# Substitutions in a nanobody against Ac29

The target chain, from the Alphabaculovirus protein Ac29, ends in a phenylalanine, offering a binder a large aromatic ring beside a mostly helical surface. The binder here is a nanobody. All structures are predicted, and every effect on binding is computed from their interfaces rather than measured.

Target sequence: MPALYKIYQKKEGERRRKLINQSQNDDLRRQLNEIMQIKKTLSIKIEHWERIKQITKDPREISEIERKLQCMRMEFLNFSTNKF

Starting nanobody: AVQLQASGGGFVQPGGSLRLSCAASGFTSGISKMGWFRQAPGKEREFVSAIFWVSGVAYYADSVKGRFTISRDNSKNTVYLQMNSLRAEDTATYYCAAKVNIVTSSGGIVQKTYWGQGTQVTVSS

Numbering is sequential along each chain, with no antibody scheme. In the starting model, nanobody residues K33, F37, A50, A97, K99 and T113 surround that terminal ring, target F84. The nanobody's CDR2 loop lies against the helices, meeting hydrophobic side chains and the target's acidic E75. Each mutant is made from, and compared with, the working design, meaning the best sequence so far.

## S55D

S55 in CDR2 rests against target M72 and hydrogen-bonds to target E75 through both side chain and backbone. Replacing it with aspartate is predicted to be very harmful, so serine stays. The mutant cannot be placed reliably on the target. A likely cause is that a hydroxyl donor has become a carboxylate, which E75 would repel.

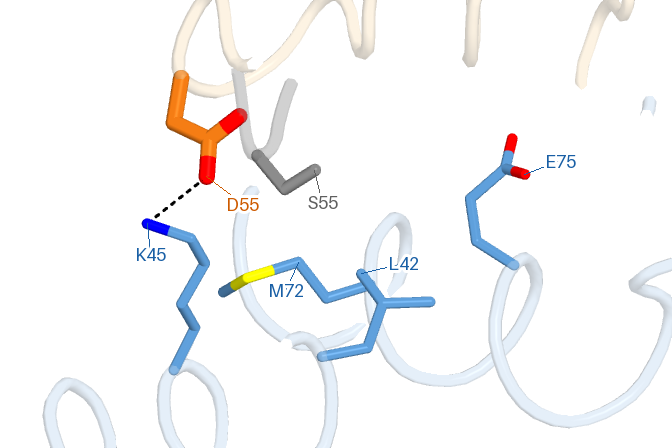
S55D is shown with target L42, K45, M72 and E75, with the old side chain gray, the new one orange and target residues blue. Each close-up shows one of several predicted models, with close polar atoms joined by dashes; a bond that most other predictions lack is treated as absent in the text.

## V54T and I109T

V54 in CDR2 touches target C71 and M72 and has a backbone hydrogen bond to target E75, while I109 in CDR3 has no stable contact. With threonine at both positions, predicted binding is improved, and this becomes the working design.

T54 keeps those contacts, reaches target K68 and adds a side-chain hydrogen bond to E75. Neighboring W53 gains a backbone bond to the same glutamate, while T109 has no steady partner. A hydroxyl plausibly suits this charged neighborhood, although this mutant does not separate the two substitutions.

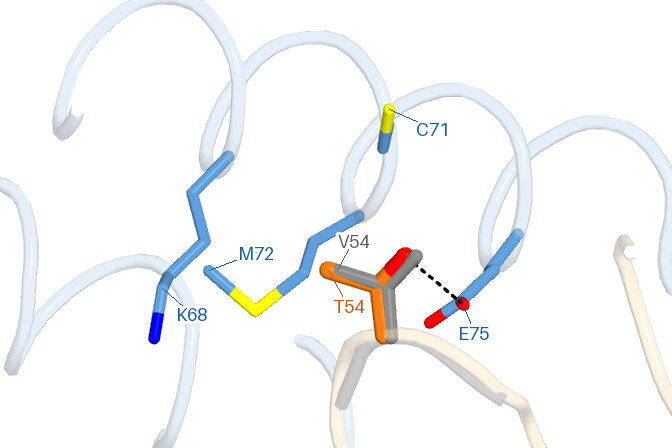
V54T is shown with target K68, C71, M72 and E75.

## V57I

V57 in CDR2 lies against target T41, L42 and K45. With isoleucine there, predicted affinity increases, and the substitution is kept. I57 touches the same residues, and its extra carbon may fill the space between them better. Elsewhere, nanobody Q111 meets target N78, and T54 loses its side-chain bond to target E75.

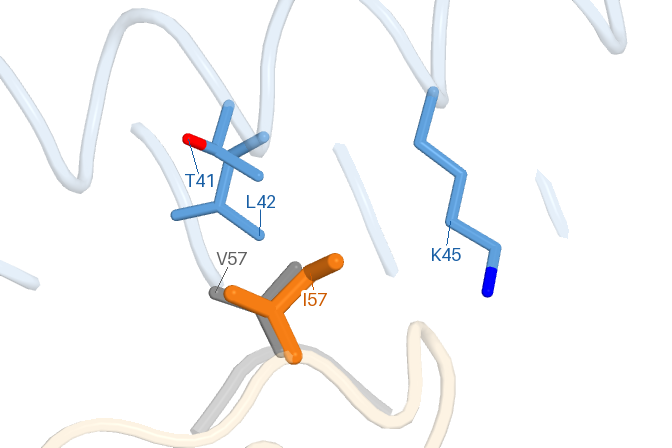
V57I is shown with target T41, L42 and K45.

## T54A and I57V

This mutant shortens T54, which touches target K68, C71 and M72, and I57, which touches target T41, L42 and K45. Predicted binding is essentially unchanged, and the working design stays as it is.

A54 packs only against target C71 but makes backbone bonds to target K68 and E75. V57 keeps its partners, Q111 leaves target N78, and nanobody R72 comes near the similarly charged target K68. Alanine may offset the loss of isoleucine, which suggests that a hydroxyl at position 54 is dispensable.

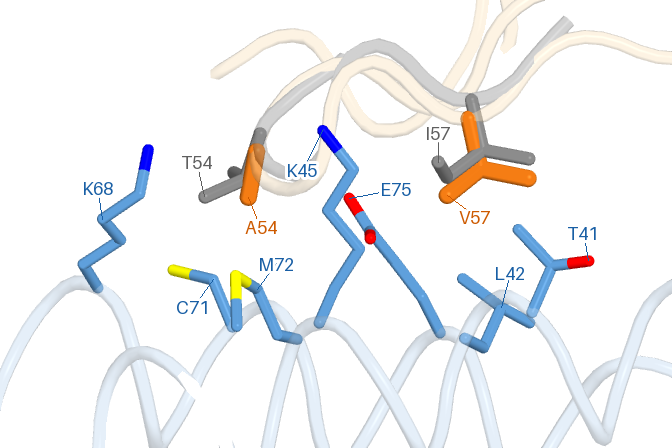
T54A and I57V appear with target T41, L42, K45, K68, C71, M72 and E75.

## Y59E

Y59 in CDR2 spans target I38, F79 and K83 and hydrogen-bonds to the K83 backbone. The glutamate mutant scores far below the working design and is dropped. E59 retains only target I38. Nanobody F47 also loses target K83, and F52 loses target I38 and L42. A flexible, charged side chain probably cannot replace a ring that covers nonpolar surface and supports nearby packing.

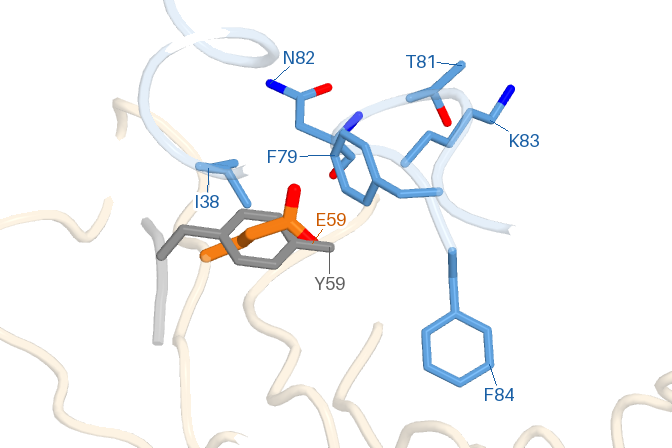
Y59E appears with target I38, F79, T81, N82, K83 and F84.

## G35P and A98S

G35 in CDR1 and A98 in CDR3 each just graze target F84. Changing them to proline and serine is predicted to be harmful, and neither is kept.

Neither new residue makes a stable contact. Nanobody K33 and A50 lose target F84, and I57 loses target K45, although T54, N101 and T109 gain contacts with target E75, N78 and M74, respectively. Either proline's rigidity or serine's polarity could disturb the pocket around the terminal ring.

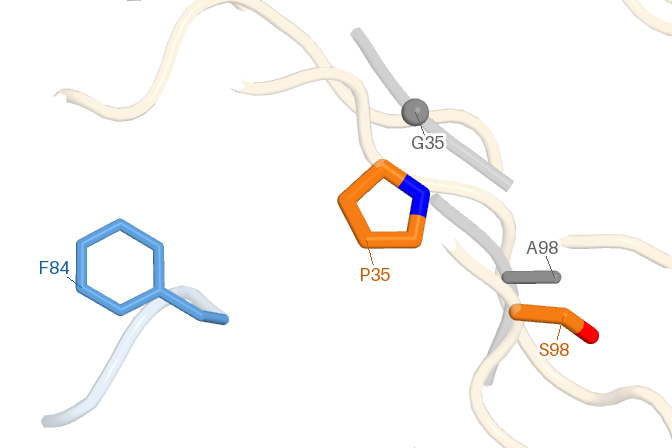
G35P and A98S are shown with target F84.

## T54V

T54, against target K68, C71 and M72, returns to valine. Predicted affinity decreases, so threonine remains. V54 keeps target C71 and its backbone bond to target E75, but loses its other packing, and W53 loses its own backbone bond to that glutamate. Since alanine is tolerated alongside I57V, the trouble may be valine's nonpolar bulk more than the missing hydroxyl.

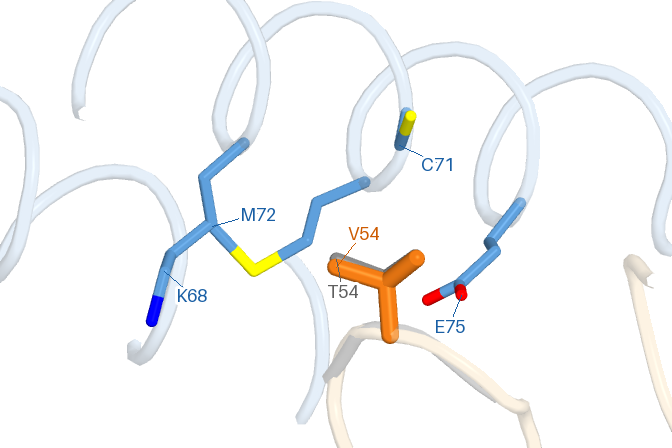
T54V is shown with target K68, C71, M72 and E75.

## S55E and A97V

S55 now has a backbone bond to target K45, besides its contacts with target M72 and E75, and A97 in CDR3 touches target F84. With glutamate and valine in their places, predicted binding is greatly reduced, and the pair is discarded. No reliable binding orientation emerges. Repulsion from target E75 would agree with S55D, but crowding of target F84 could contribute.

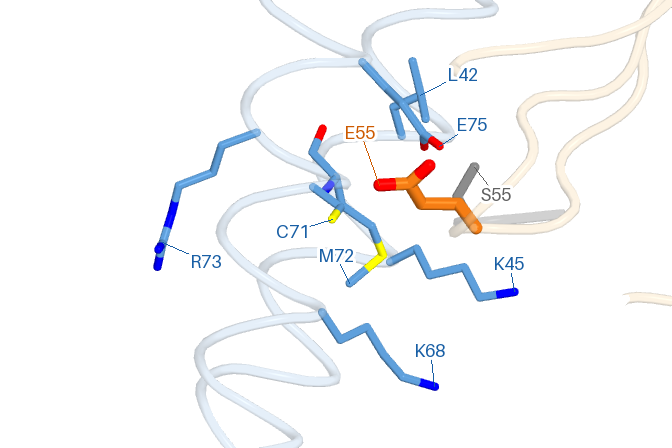
S55E, laid onto the earlier design's pose, appears with target L42, K45, K68, C71, M72, R73 and E75.

## Y59A

Alanine removes the Y59 ring that covers target I38, F79 and K83. Predicted affinity decreases sharply, and tyrosine is retained. A59 has no stable contact, F52 again loses target I38 and L42, and W53 loses its bond to target E75, though T54 gains one. No charge is introduced here, so the missing tyrosine probably explains much of the Y59E result too.

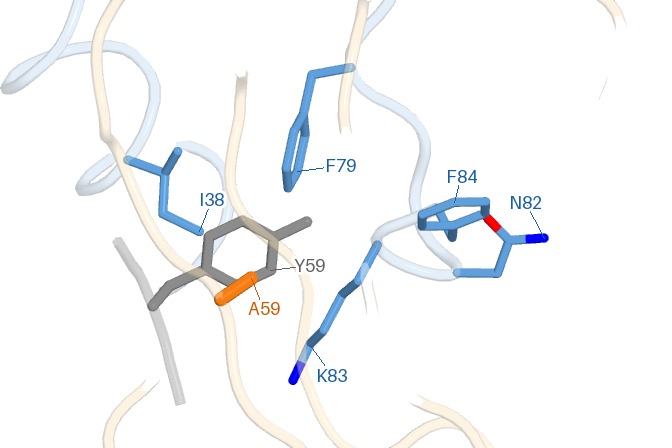
Y59A is shown with target I38, F79, N82, K83 and F84.

## F52M and S55Y

F52 in CDR2 sits among target I38, L42, E75 and F79, while S55 bonds to target K45 and E75. The mutant with methionine and tyrosine at these positions scores far below the working design and is set aside.

The nanobody shifts on the target. M52 touches only target F79, and Y55 lands on target I38 and F79. W53 loses its bond to target E75, and T54 leaves target K68 and C71, while CDR1 picks up target N78. The new ring may be taking over the patch that phenylalanine vacates, pulling the loop out of position.

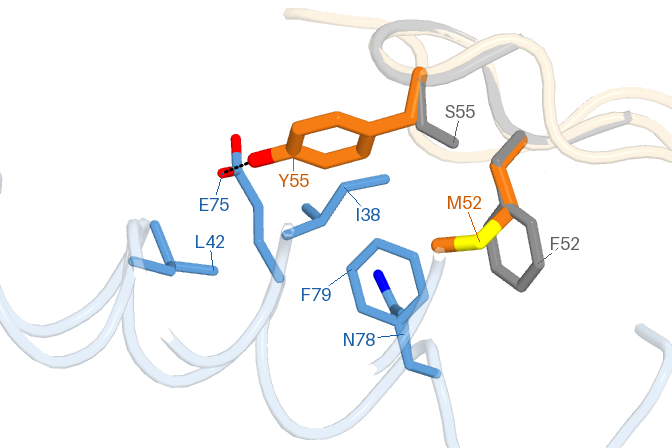
S55Y and F52M appear with target I38, L42, E75, N78 and F79, with the old binder laid onto the new pose.

## I57Y

I57, resting on target T41, L42 and K45, becomes tyrosine. The substitution is predicted to be strongly harmful and is not kept. In a shifted complex, Y57 hydrogen-bonds to target E34 and touches target I38, F79 and T81. Meanwhile F47 loses target K83, and F52 loses target I38 and L42. The ring seems too large for the original site, so its new contacts come at the expense of established ones.

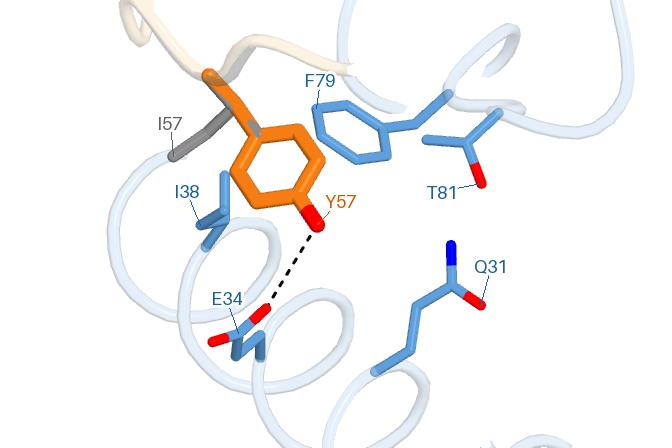
I57Y appears with target Q31, E34, I38, F79 and T81, with the old binder laid onto the new pose.

## F52W and A97M

Both F52, among target I38, L42, E75 and F79, and A97, against target F84, are enlarged. Predicted binding is greatly reduced, leaving the working design in place. The modelled complex is too uncertain to assign contacts. Overfilling either site is plausible, but the two effects cannot be separated.

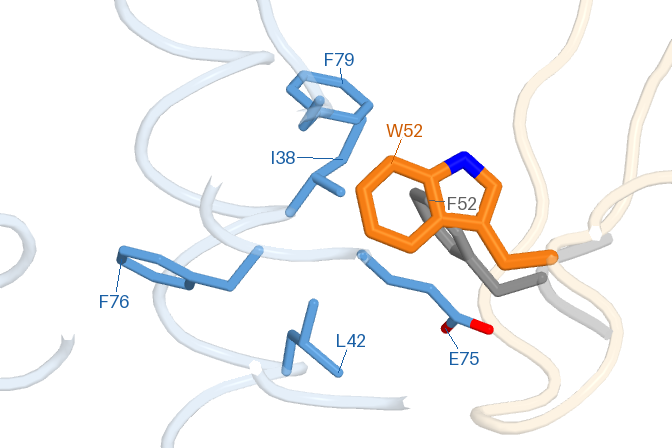
F52W is shown with target I38, L42, E75, F76 and F79.

## S32D

S32 in CDR1 only brushes target E75. Aspartate here is predicted to be helpful and joins the working design.

D32 sits close to that glutamate, a pairing of like charges that does not explain the gain. Elsewhere, nanobody K99 gains a hydrogen bond to the target F84 backbone and N101 gains one to target N78, while T113 leaves the terminal ring. The benefit may come indirectly from an adjustment of CDR3.

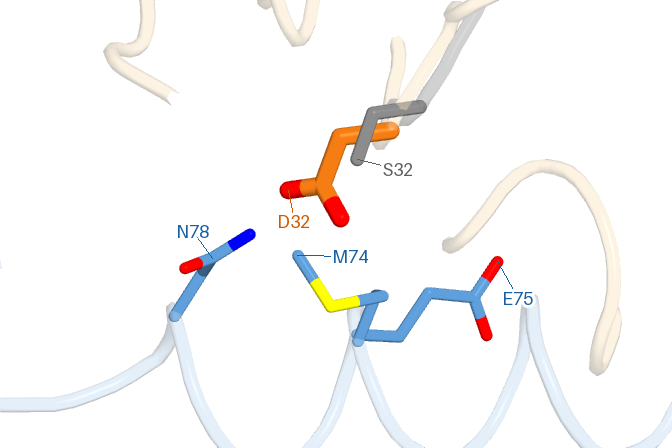
S32D is shown with target M74, E75 and N78.

## I57V and Y59N

I57, on target T41, L42 and K45, becomes valine, and Y59, on target I38, F79 and K83, becomes asparagine. The mutant scores below the working design and is dropped. V57 keeps its partners, and T54 gains a bond to target E75, but N59 reaches only target I38. Loss of the ring is a likely cause, though the shorter valine may also matter.

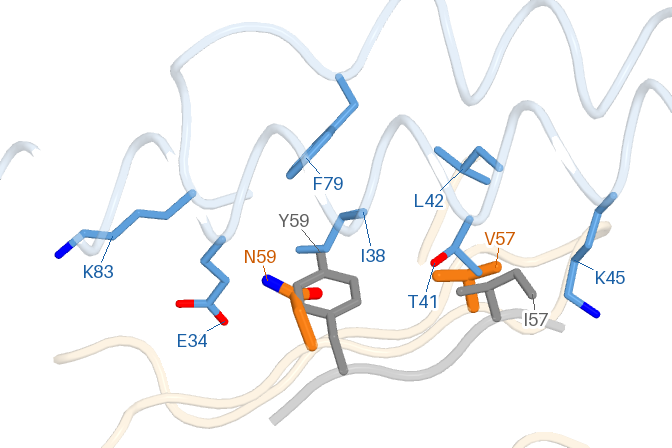
I57V and Y59N appear with target E34, I38, T41, L42, K45, F79 and K83.

## F52G and K99N

Glycine removes the F52 side chain from target I38, L42, E75 and F79. Asparagine replaces K99 in CDR3, which lies against target F84 and bonds to its backbone. Predicted affinity decreases steeply, and neither substitution is kept.

G52 makes only glancing contact with target E75. N99 still touches target F84 but lacks the hydrogen bond, and S55 loses its bond to target K45. A salt bridge between nanobody K65 and target E34, and packing of D32 against target E75, apparently cannot compensate. A cavity at position 52 is a plausible contributor.

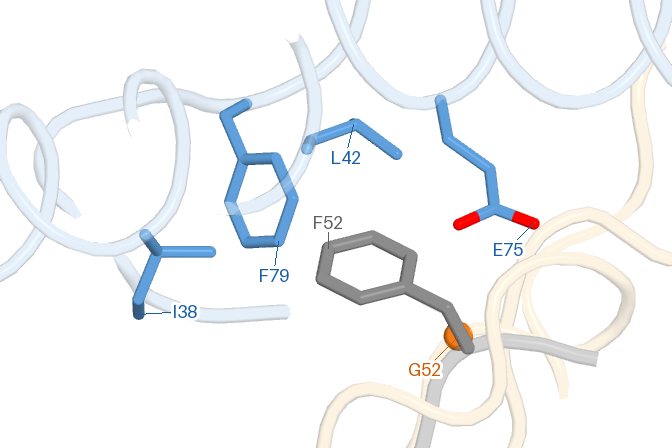
F52G is shown with target I38, L42, E75 and F79.

## F52V

Here F52 alone changes, placing valine where the ring meets target I38, L42, E75 and F79. The mutant scores far below the working design, so phenylalanine stays. No dependable arrangement of the complex is found. Hydrophobicity alone seems insufficient, probably because valine lacks the ring's reach and flat surface.

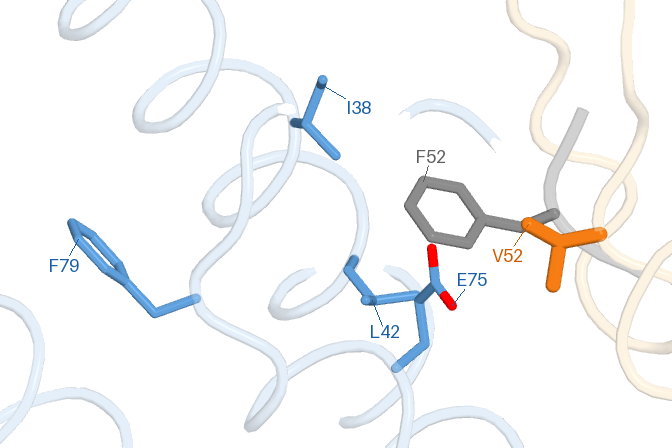
F52V is shown with target I38, L42, E75 and F79.

## I57M and Y59I

Methionine replaces I57 on target T41, L42 and K45, and isoleucine replaces Y59 on target I38, F79 and K83. Predicted binding is reduced, and the pair is not adopted.

M57 trades target K45 for I38. I59 preserves the tyrosine's packing partners but cannot bond to the target K83 backbone. S55 loses its bond to target K45, while T54 gains one to target E75. Either the missing tyrosine hydroxyl or the looser hold on K45 could account for the decline.

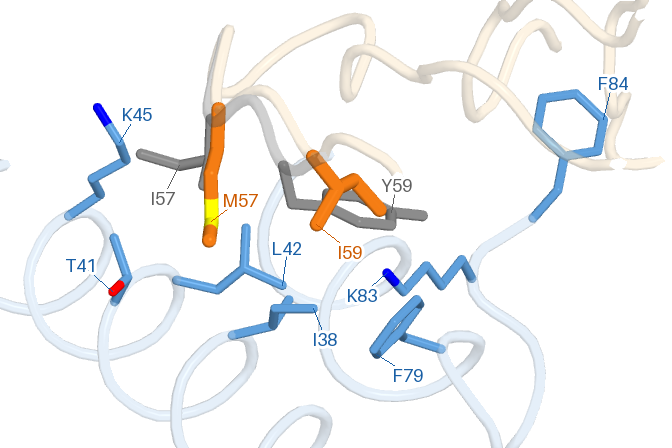
Y59I and I57M appear with target I38, T41, L42, K45, F79, K83 and F84.

## The design with S32D, V54T, V57I and I109T

The best design overall carries these four substitutions. It scores far above the starting nanobody, and its interface is predicted with confidence.

Final nanobody: AVQLQASGGGFVQPGGSLRLSCAASGFTSGIDKMGWFRQAPGKEREFVSAIFWTSGIAYYADSVKGRFTISRDNSKNTVYLQMNSLRAEDTATYYCAAKVNIVTSSGGTVQKTYWGQGTQVTVSS

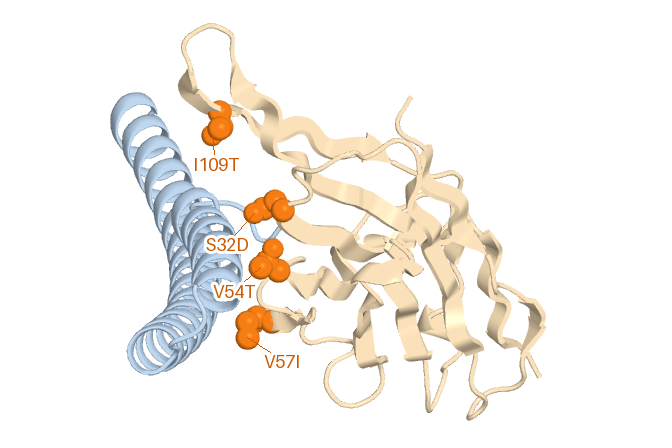
The whole final complex is shown with the target pale blue, the binder pale orange and side chains that differ from the start as orange spheres.

## What Ac29 wants from a binder

The predictions favor an interface carried by CDR2, with two aromatic residues. F52 covers target I38, L42 and F79, while Y59 shares that patch and bonds to the target K83 backbone. Every mutant that replaces either scores lower.

Around target E75, they favor a small hydrogen-bond donor, serine, at position 55, along with backbone bonds from nanobody residues 53 to 55. Threonine is preferred over valine at position 54, where alanine also appears tolerable. Position 57 suits a medium-sized aliphatic side chain, with isoleucine ahead of valine and far ahead of tyrosine.

The favored design encloses target F84 with nanobody K33, F37, F47, A50, A97 and K99, although evidence for preserving this pocket comes only from paired substitutions. Aspartate is favored at position 32 for reasons its own contact does not reveal. The predictions argue against acidic residues at position 55, losing the ring at 52 or 59, and adding bulky rings that displace CDR2.